# Mutating a minibinder against endo-1,5-alpha-L-arabinanase A

The target was endo-1,5-alpha-L-arabinanase A from Orbilia oligospora.

Target sequence: MESNLFKKTGSSSQIAWTSFGNGAMEGAFIYYRQGYYYLFTSWGNCCQLVPRPAAGTEYHMRVCRSTTATGGYKDKDGVDCKQSGGTIVLESHSYTYAPGHGGVIDVPGVGSVLYYHYVNNNQGTNQAATYFGWNVIGWSGGWPAV

Starting binder: YNEYHMSLEELKKMIKELEEILKEVESSGSSSISSEDEAFMKAMLLLFKRMLKPYEEFMKAHQ

Modelled complex:
Amino acid sequence: MESNLFKKTGSSSQIAWTSFGNGAMEGAFIYYRQGYYYLFTSWGNCCQLVPRPAAGTEYHMRVCRSTTATGGYKDKDGVDCKQSGGTIVLESHSYTYAPGHGGVIDVPGVGSVLYYHYVNNNQGTNQAATYFGWNVIGWSGGWPAV
Amino acid sequence: YNEYHMSLEELKKMIKELEEILKEVESSGSSSISSEDEAFMKAMLLLFKRMLKPYEEFMKAHQ
Repeated sequence: MESNLFKKTGSSSQIAWTSFGNGAMEGAFIYYRQGYYYLFTSWGNCCQLVPRPAAGTEYHMRVCRSTTATGGYKDKDGVDCKQSGGTIVLESHSYTYAPGHGGVIDVPGVGSVLYYHYVNNNQGTNQAATYFGWNVIGWSGGWPAV
Repeated sequence: YNEYHMSLEELKKMIKELEEILKEVESSGSSSISSEDEAFMKAMLLLFKRMLKPYEEFMKAHQ
């Protein structure tokens, strides 16, 4: 059974929850760095592509952090992530539509890399136009940005 | 910024190519690539596999 730095118990709903999209949150991934556990989640419905949701309400990635792996996650503004807290890390931009369901990995010689899938609007509007992306994470004040 | 993109077919192709290269390096003991390049390739292979596997599982669950 695969294990990272965390207990194999508890789900994302036990440490984070959102009212966004009527409770639509998935793809939880925990990444440890420099004393913090970073909880990355995807908000919205990855599969609502026809018809698409209103602009700005589509699938995207957010982050929370805690010094304790099993609880106490808050976003950059200090909002409790069990109460819809979550700092946006990556959302639709340019031809990148609805990015999410990713994670973070350390790449030697590069740094922390955020990876995700998205729909490439130049190739189509449905899951057949799925592309894969990754960004080198820039860290500022202990918060990731791409 | 440092944004990188691949189609599904490109991702699958990169995984296969990296696996073949790393297999040849391991089996022959060849020094055609540096230890730094090998470590980078191993990390990139892991990255690409982590992108592909959850997506394939998600697509199955969506069917």

All structures and binding changes described here were predicted by computation, not observed in experiments.

## 1. Ser7 to Asp

In the starting binder, the first parent sequence, loop residue Ser7 lay against target Tyr131. The mutation to Asp was predicted to be tolerated, but was not kept. Asp made the same contact, suggesting that another small polar residue could fit here.

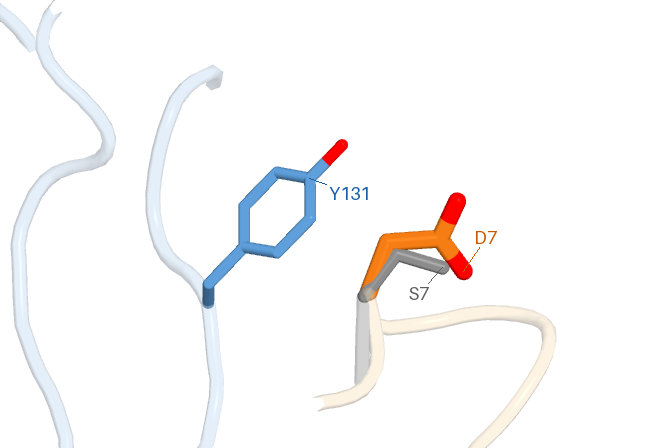
Binder Ser7 to Asp beside target Tyr131, with the old side chain gray, the new one orange and the target blue. Dashes in these pictures mark polar contacts in a single prediction; the text counts only contacts that most of the models share.

## 2. Tyr4 to His

Tyr4, in the binder's strand, rested against target Trp134 and shared a backbone hydrogen bond with it. His was predicted to be harmless, and the parent sequence stayed unchanged. Both interactions survived, probably because backbone pairing does not require a particular ring.

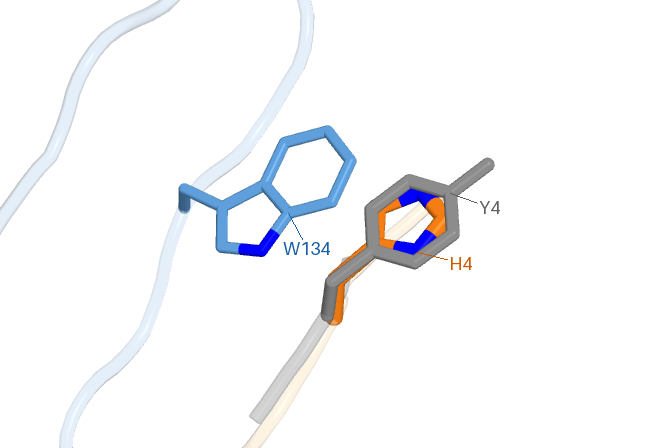
Binder Tyr4 to His beside target Trp134.

## 3. Phe40 to Ala

Phe40, in the binder's second helix, covered target Val107 and Val110. Ala was expected to leave affinity about the same and was not adopted. It touched target Pro108 instead, while binder Glu36 and Arg50 gained hydrogen bonds to the target's Gly109 backbone and Tyr115, respectively. These may have offset the missing ring.

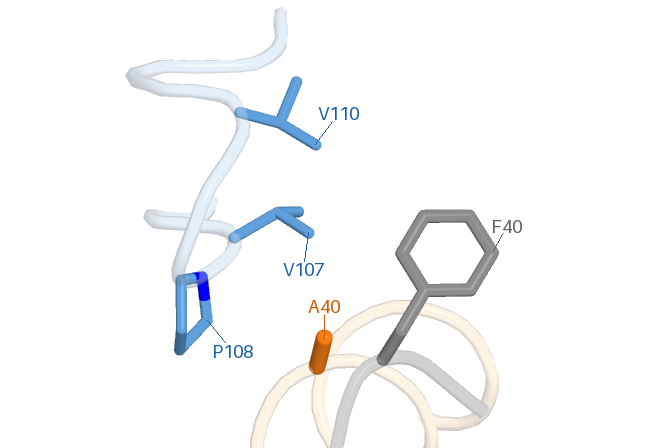
Binder Phe40 to Ala near target Val107, Pro108 and Val110.

## 4. Ser7 to Ile

This mutation put a hydrophobic residue at the binder's contact with target Tyr131. It was predicted to be severely damaging and was dropped. No reliable binding pose emerged. Since Asp was tolerated, the bulky, beta-branched Ile may have suited this loop poorly.

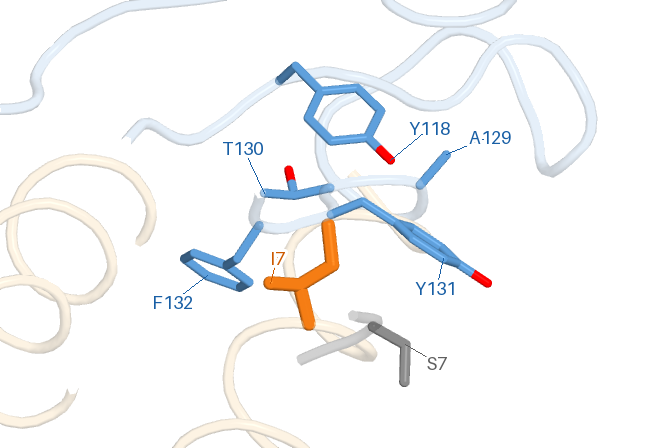
Binder Ser7 to Ile, laid onto the parent's pose near target Tyr118, Thr130, Tyr131 and Phe132.

## 5. Met6 to Phe

Met6, in the binder's strand, paired with the backbone of target Phe132 and touched Trp134. Phe was expected to enhance affinity, and this variant became the parent sequence. The backbone bond remained, and the new residue lay against both target aromatics, plausibly filling the space better than flexible Met. Binder Glu3 and His5 also gained hydrogen bonds to target Asn135 and Tyr95, respectively.

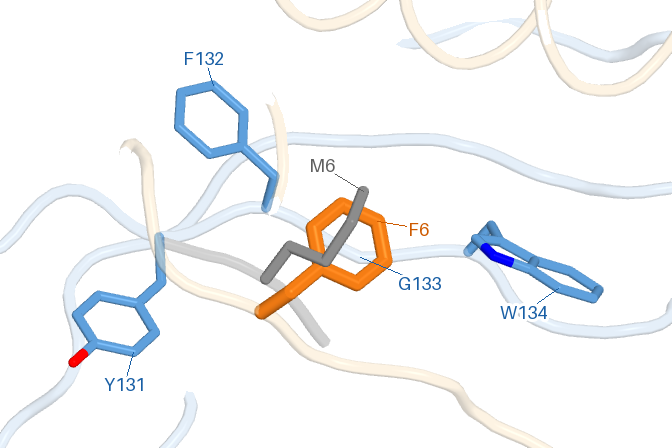
Binder Met6 to Phe beside target Phe132 and Trp134.

## 6. Arg50 to Ile

Arg50, in the binder's second helix, leaned on target Tyr115. The Ile variant was expected to be a weaker binder and was set aside. Ile still reached Tyr115, but binder Leu46 lost target Ile105, and binder Met51 lost target Trp134. Replacing a long, flexible side chain with a branched one may have disturbed the neighboring packing.

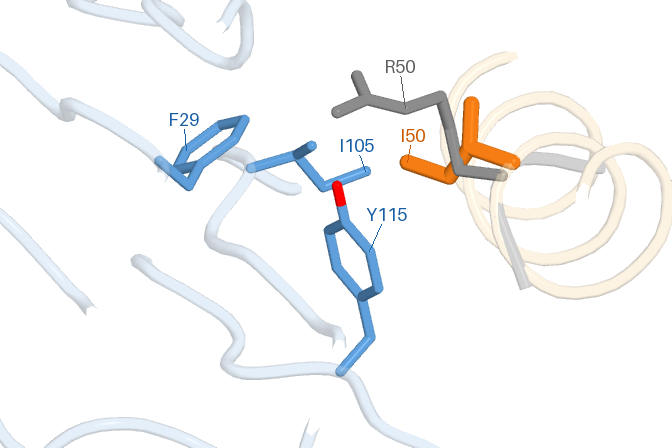
Binder Arg50 to Ile near target Phe29, Ile105 and Tyr115.

## 7. Glu3 to Gln

Glu3, just before the binder's strand, hydrogen-bonded to target His93 and Asn135. Gln was expected to reduce affinity sharply and was rejected. The variant could not be placed with confidence. Gln is similar in size but uncharged, and trades an acceptor oxygen for a donor group, so the carboxylate itself probably mattered.

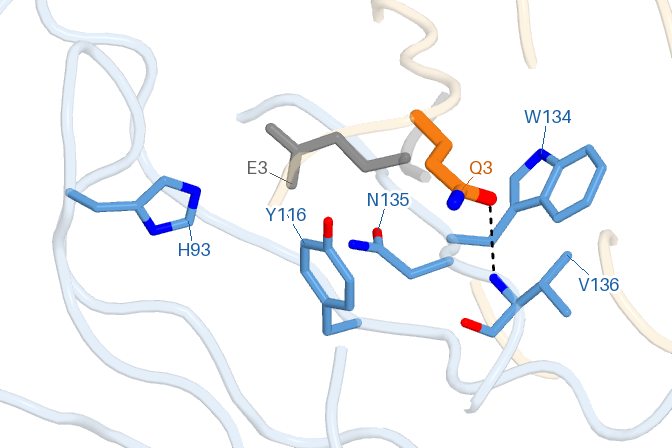
Binder Glu3 to Gln near target His93 and Asn135.

## 8. Met44 to Leu

From the binder's second helix, Met44 bridged target Val107 and Trp134. Leu was predicted to be harmful, so Met stayed. Leu made no persistent target contact, although binder Ala43 picked up target Pro108. Hydrophobicity alone was apparently insufficient without the longer reach of Met.

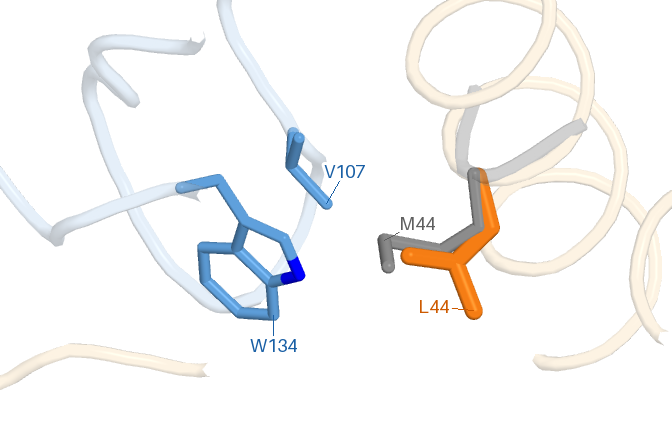
Binder Met44 to Leu near target Val107 and Trp134.

## 9. Leu8 to Ile

Leu8, in the binder's first helix, sat against target Phe132. Its isomer Ile was predicted to be highly damaging and was discarded. There was no dependable pose to explain this, though branching closer to the backbone could have strained the helix or spoiled the fit against the ring.

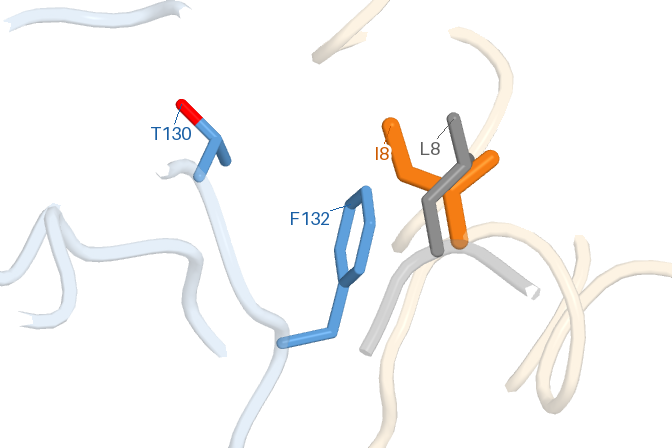
Binder Leu8 to Ile near target Thr130 and Phe132.

## 10. Tyr4 to His and Phe40 to Tyr

Binder Tyr4 paired with target Trp134, while binder Phe40 covered target Val107 and Val110. Together the mutations were predicted to be advantageous, and both entered the parent sequence. Each new residue preserved the old contacts. Elsewhere, binder Tyr1 reached target Leu90, and binder Glu3 lost its hydrogen bond to target Asn135.

These contacts did not clearly explain the gain. His4 had been neutral alone, but in an earlier parent sequence, so neither mutation could take the credit.

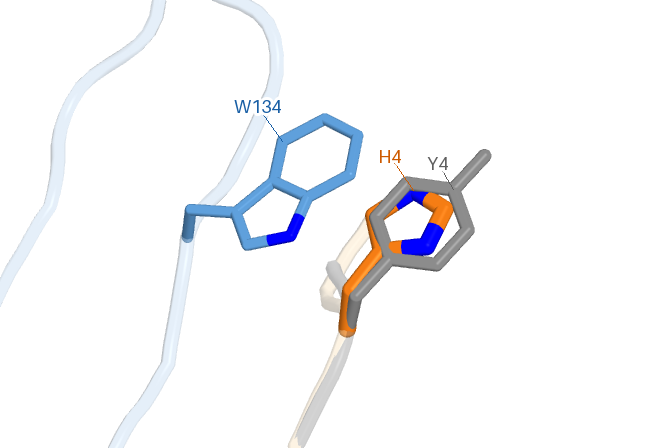
Binder Tyr4 to His beside target Trp134.

## 11. Ser7 to Glu and Met51 to Glu

Binder Ser7 touched target Tyr131, and Met51, in the binder's second helix, nestled among target Tyr115, Phe132 and Trp134. The variant was expected to be a far weaker binder and went no further. It had no trustworthy pose. Burying a charge among aromatic rings was a likely cost, though neither mutation was tested alone.

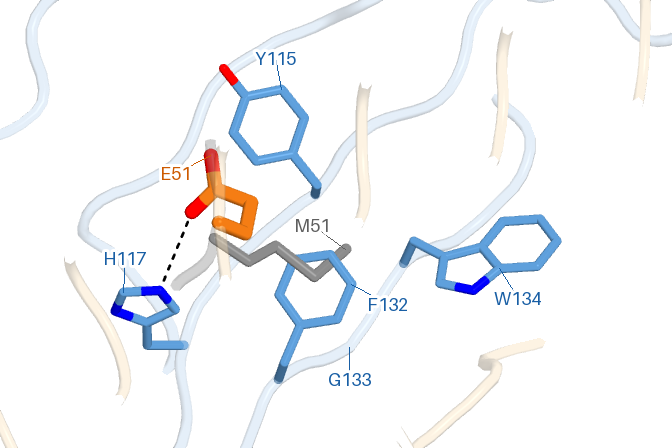
Binder Met51 to Glu near target Tyr115, Phe132 and Trp134.

## 12. Met51 to Leu

Here binder Met51 was replaced by another hydrophobic residue at its contact with target Tyr115, Phe132 and Trp134. The mutation was expected to reduce affinity and was not kept. Leu traded Tyr115 for target Ile105, and the pose shifted. Binder Phe6 lost both its backbone bond and its packing with target Phe132, and binder His5 no longer rested on target Tyr116. Met seemed to let the helix and strand sit well at the same time.

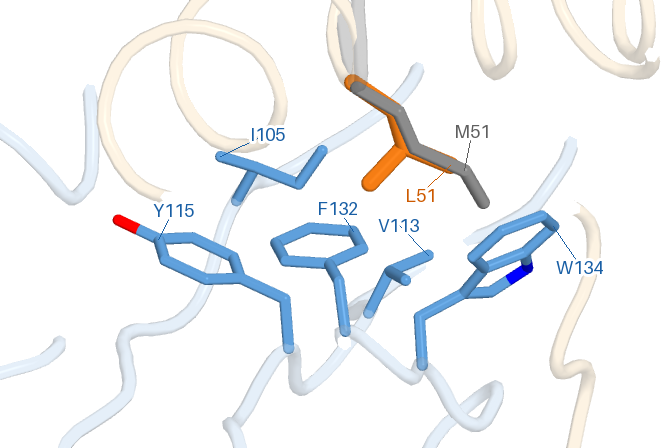
Binder Met51 to Leu near target Ile105, Tyr115, Phe132 and Trp134, with the old binder laid onto the new pose.

## 13. Pro54 to Asp

Pro54 lay within the binder's second helix and had no lasting target contact. Asp was predicted to be helpful and joined the parent sequence. It only grazed target His101, Gly102 and Tyr115, but binder Tyr55 gained target His117, and binder Phe58 gained target Cys46 and Tyr59. Proline interrupts helical hydrogen bonding, so removing it may have let the end of the helix settle against the target.

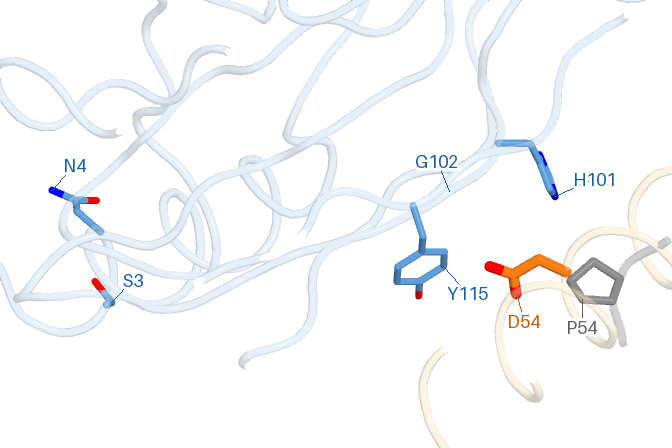
Binder Pro54 to Asp near target His101, Gly102 and Tyr115.

## 14. Gly29 to Lys

Gly29, in the loop between the binder's helices, lay away from the target. Lys was predicted to be harmless but was not carried forward. It also made no stable contact, which probably explained the lack of effect.

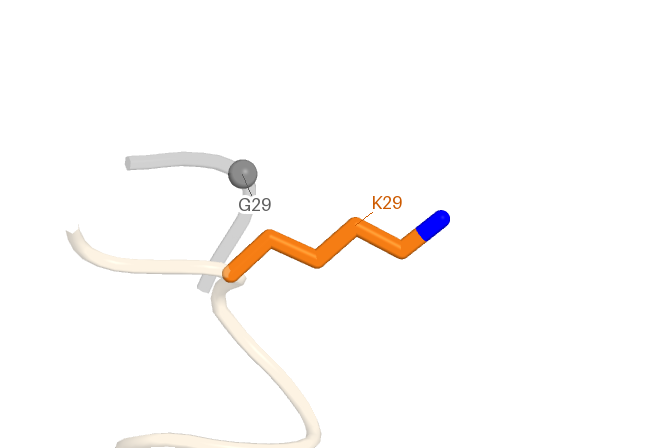
Binder Gly29 to Lys, with no target residue close enough to draw.

## 15. Ala61 to Arg

Ala61, near the end of the binder's second helix, had no regular partner on the target. Arg was expected to leave affinity essentially unchanged, so Ala stayed. Arg did form a salt bridge with target Glu26, but the cost of desolvating and ordering the charged side chains may have cancelled the benefit.

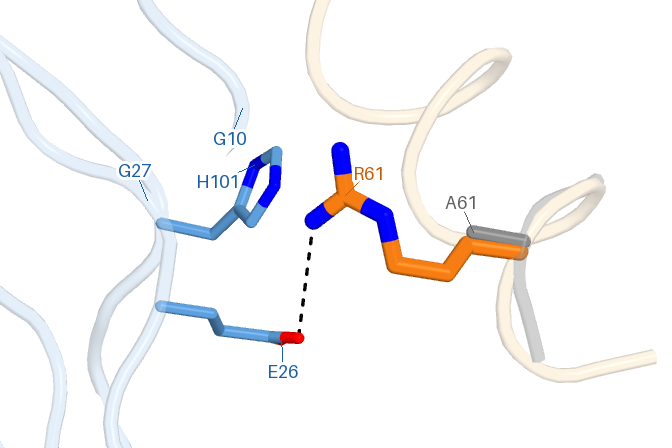
Binder Ala61 to Arg near target Glu26 and His101.

## 16. Glu26 to Ala

The binder's own Glu26, in its first helix, did not engage the target. Ala was predicted to be tolerated and was not adopted. It too remained clear of the interface, suggesting little role for this side chain in recognition.

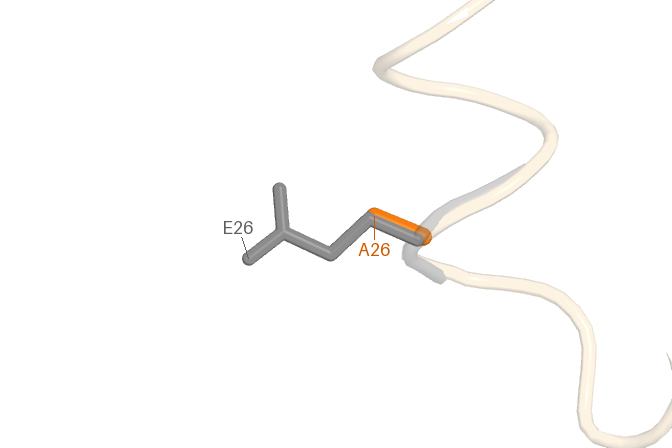
Binder Glu26 to Ala, with no target residue close enough to draw.

## 17. Leu11 to Asp and His62 to Phe

Leu11, in the binder's first helix, touched target Phe132. Binder His62 hydrogen-bonded to target Glu26 and lay against Cys46 and Cys47. The pair of mutations was predicted to be damaging and was dropped.

Asp11 still met target Phe132, while Phe62 touched target Cys47 and Gln127 without the hydrogen bond. Binder Tyr55 also lost target His117. Either a charge against an aromatic ring or the missing polar bond could have been responsible.

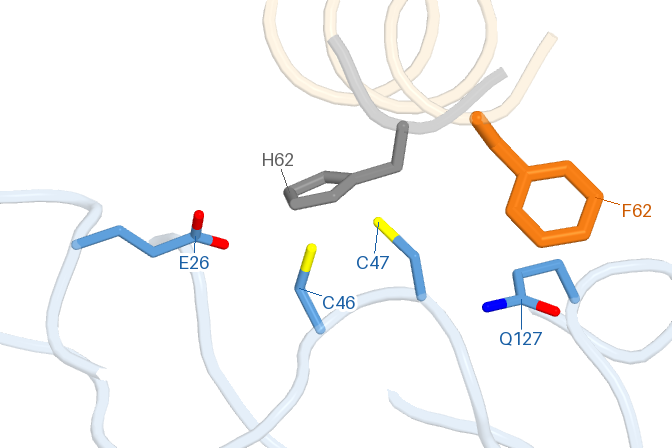
Binder His62 to Phe near target Glu26, Cys46, Cys47 and Gln127.

## 18. Ser7 to Asp and Lys13 to Arg

Binder Ser7 contacted target Tyr131, whereas Lys13, in the binder's first helix, had no consistent target contact. The combination was predicted to be harmful and was rejected. Asp7 retained its contact and Arg13 found none. Binder His5 lost its hydrogen bond to target Tyr116, although binder Tyr55 gained one to target Thr130. Asp7 had been tolerated earlier, so the cause could have been Arg13, the pairing or the changed parent sequence.

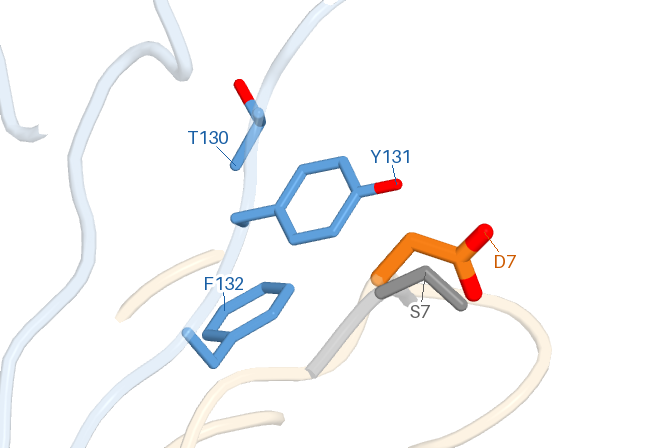
Binder Ser7 to Asp near target Thr130, Tyr131 and Phe132.

## 19. Asp37 to Glu and Ala61 to Arg

Neither of these residues in the binder's second helix held a contact with the target. The variant was expected to bind about as well as the parent sequence, which was retained. Glu37 stayed off the interface, and Arg61 again formed a salt bridge with target Glu26 that apparently added little.

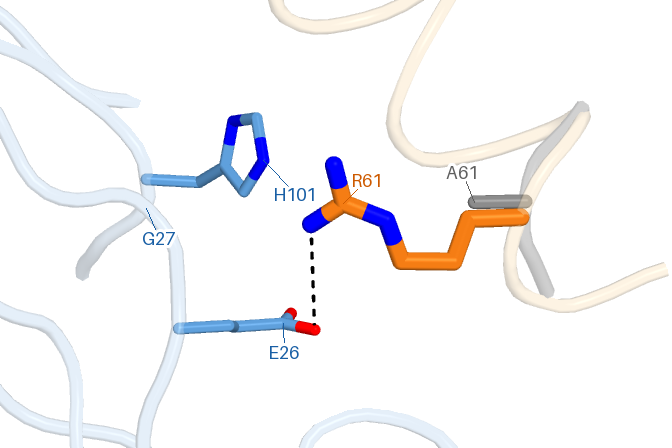
Binder Ala61 to Arg near target Glu26, Gly27 and His101.

## The best design and what the predictions favored

The best design was the variant from step 13, carrying Tyr4 to His, Met6 to Phe, Phe40 to Tyr and Pro54 to Asp. It was expected to be a much stronger binder than the starting design, and its interface was modelled with confidence.

Final binder: YNEHHFSLEELKKMIKELEEILKEVESSGSSSISSEDEAYMKAMLLLFKRMLKDYEEFMKAHQ

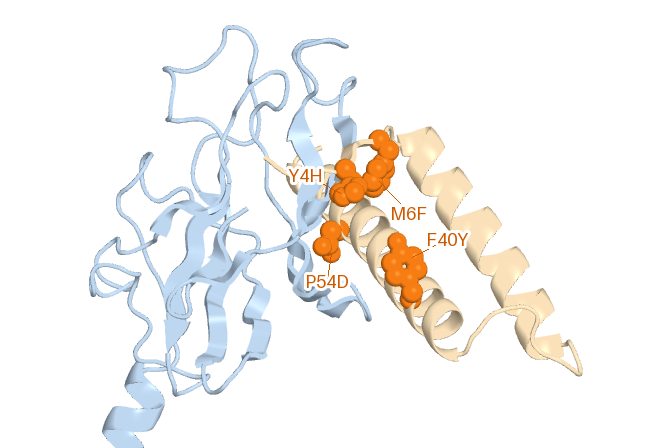
The final complex, with the target pale blue, the binder pale orange and side chains that differ from the start as orange spheres.

The predictions favored a short binder strand paired, through positions 4 and 6, with the backbone of target Trp134 and Phe132. Position 4 accepted Tyr or His, and position 6 preferred Phe to Met. Alongside them, an acidic binder Glu3 bonded to target His93, and binder His5 to target Tyr95, Tyr116 and Tyr118. A small polar residue suited binder position 7, with Leu8 and Leu11 following it to cover target Phe132.

Along the binder's second helix, the favored design presented hydrophobic side chains to the target surface formed by Ile105, Val107, Tyr115, Phe132 and Trp134. These included binder Leu46, Leu47 and long, unbranched Met at 44 and 51, flanked by Arg50 and a more permissive position 40. Asp in place of Pro54 went with broader contact by binder Tyr55 and Phe58, while His62 supplied a hydrogen bond to target Glu26.

The predictions argued against neutralizing binder Glu3, placing Ile at 7, 8 or 50, or placing Leu at 44 or 51. Acidic residues at 11 and 51 also looked unfavorable, though they were tried only in double mutants. Single mutations away from the interface and an extra salt bridge at its edge brought no predicted gain.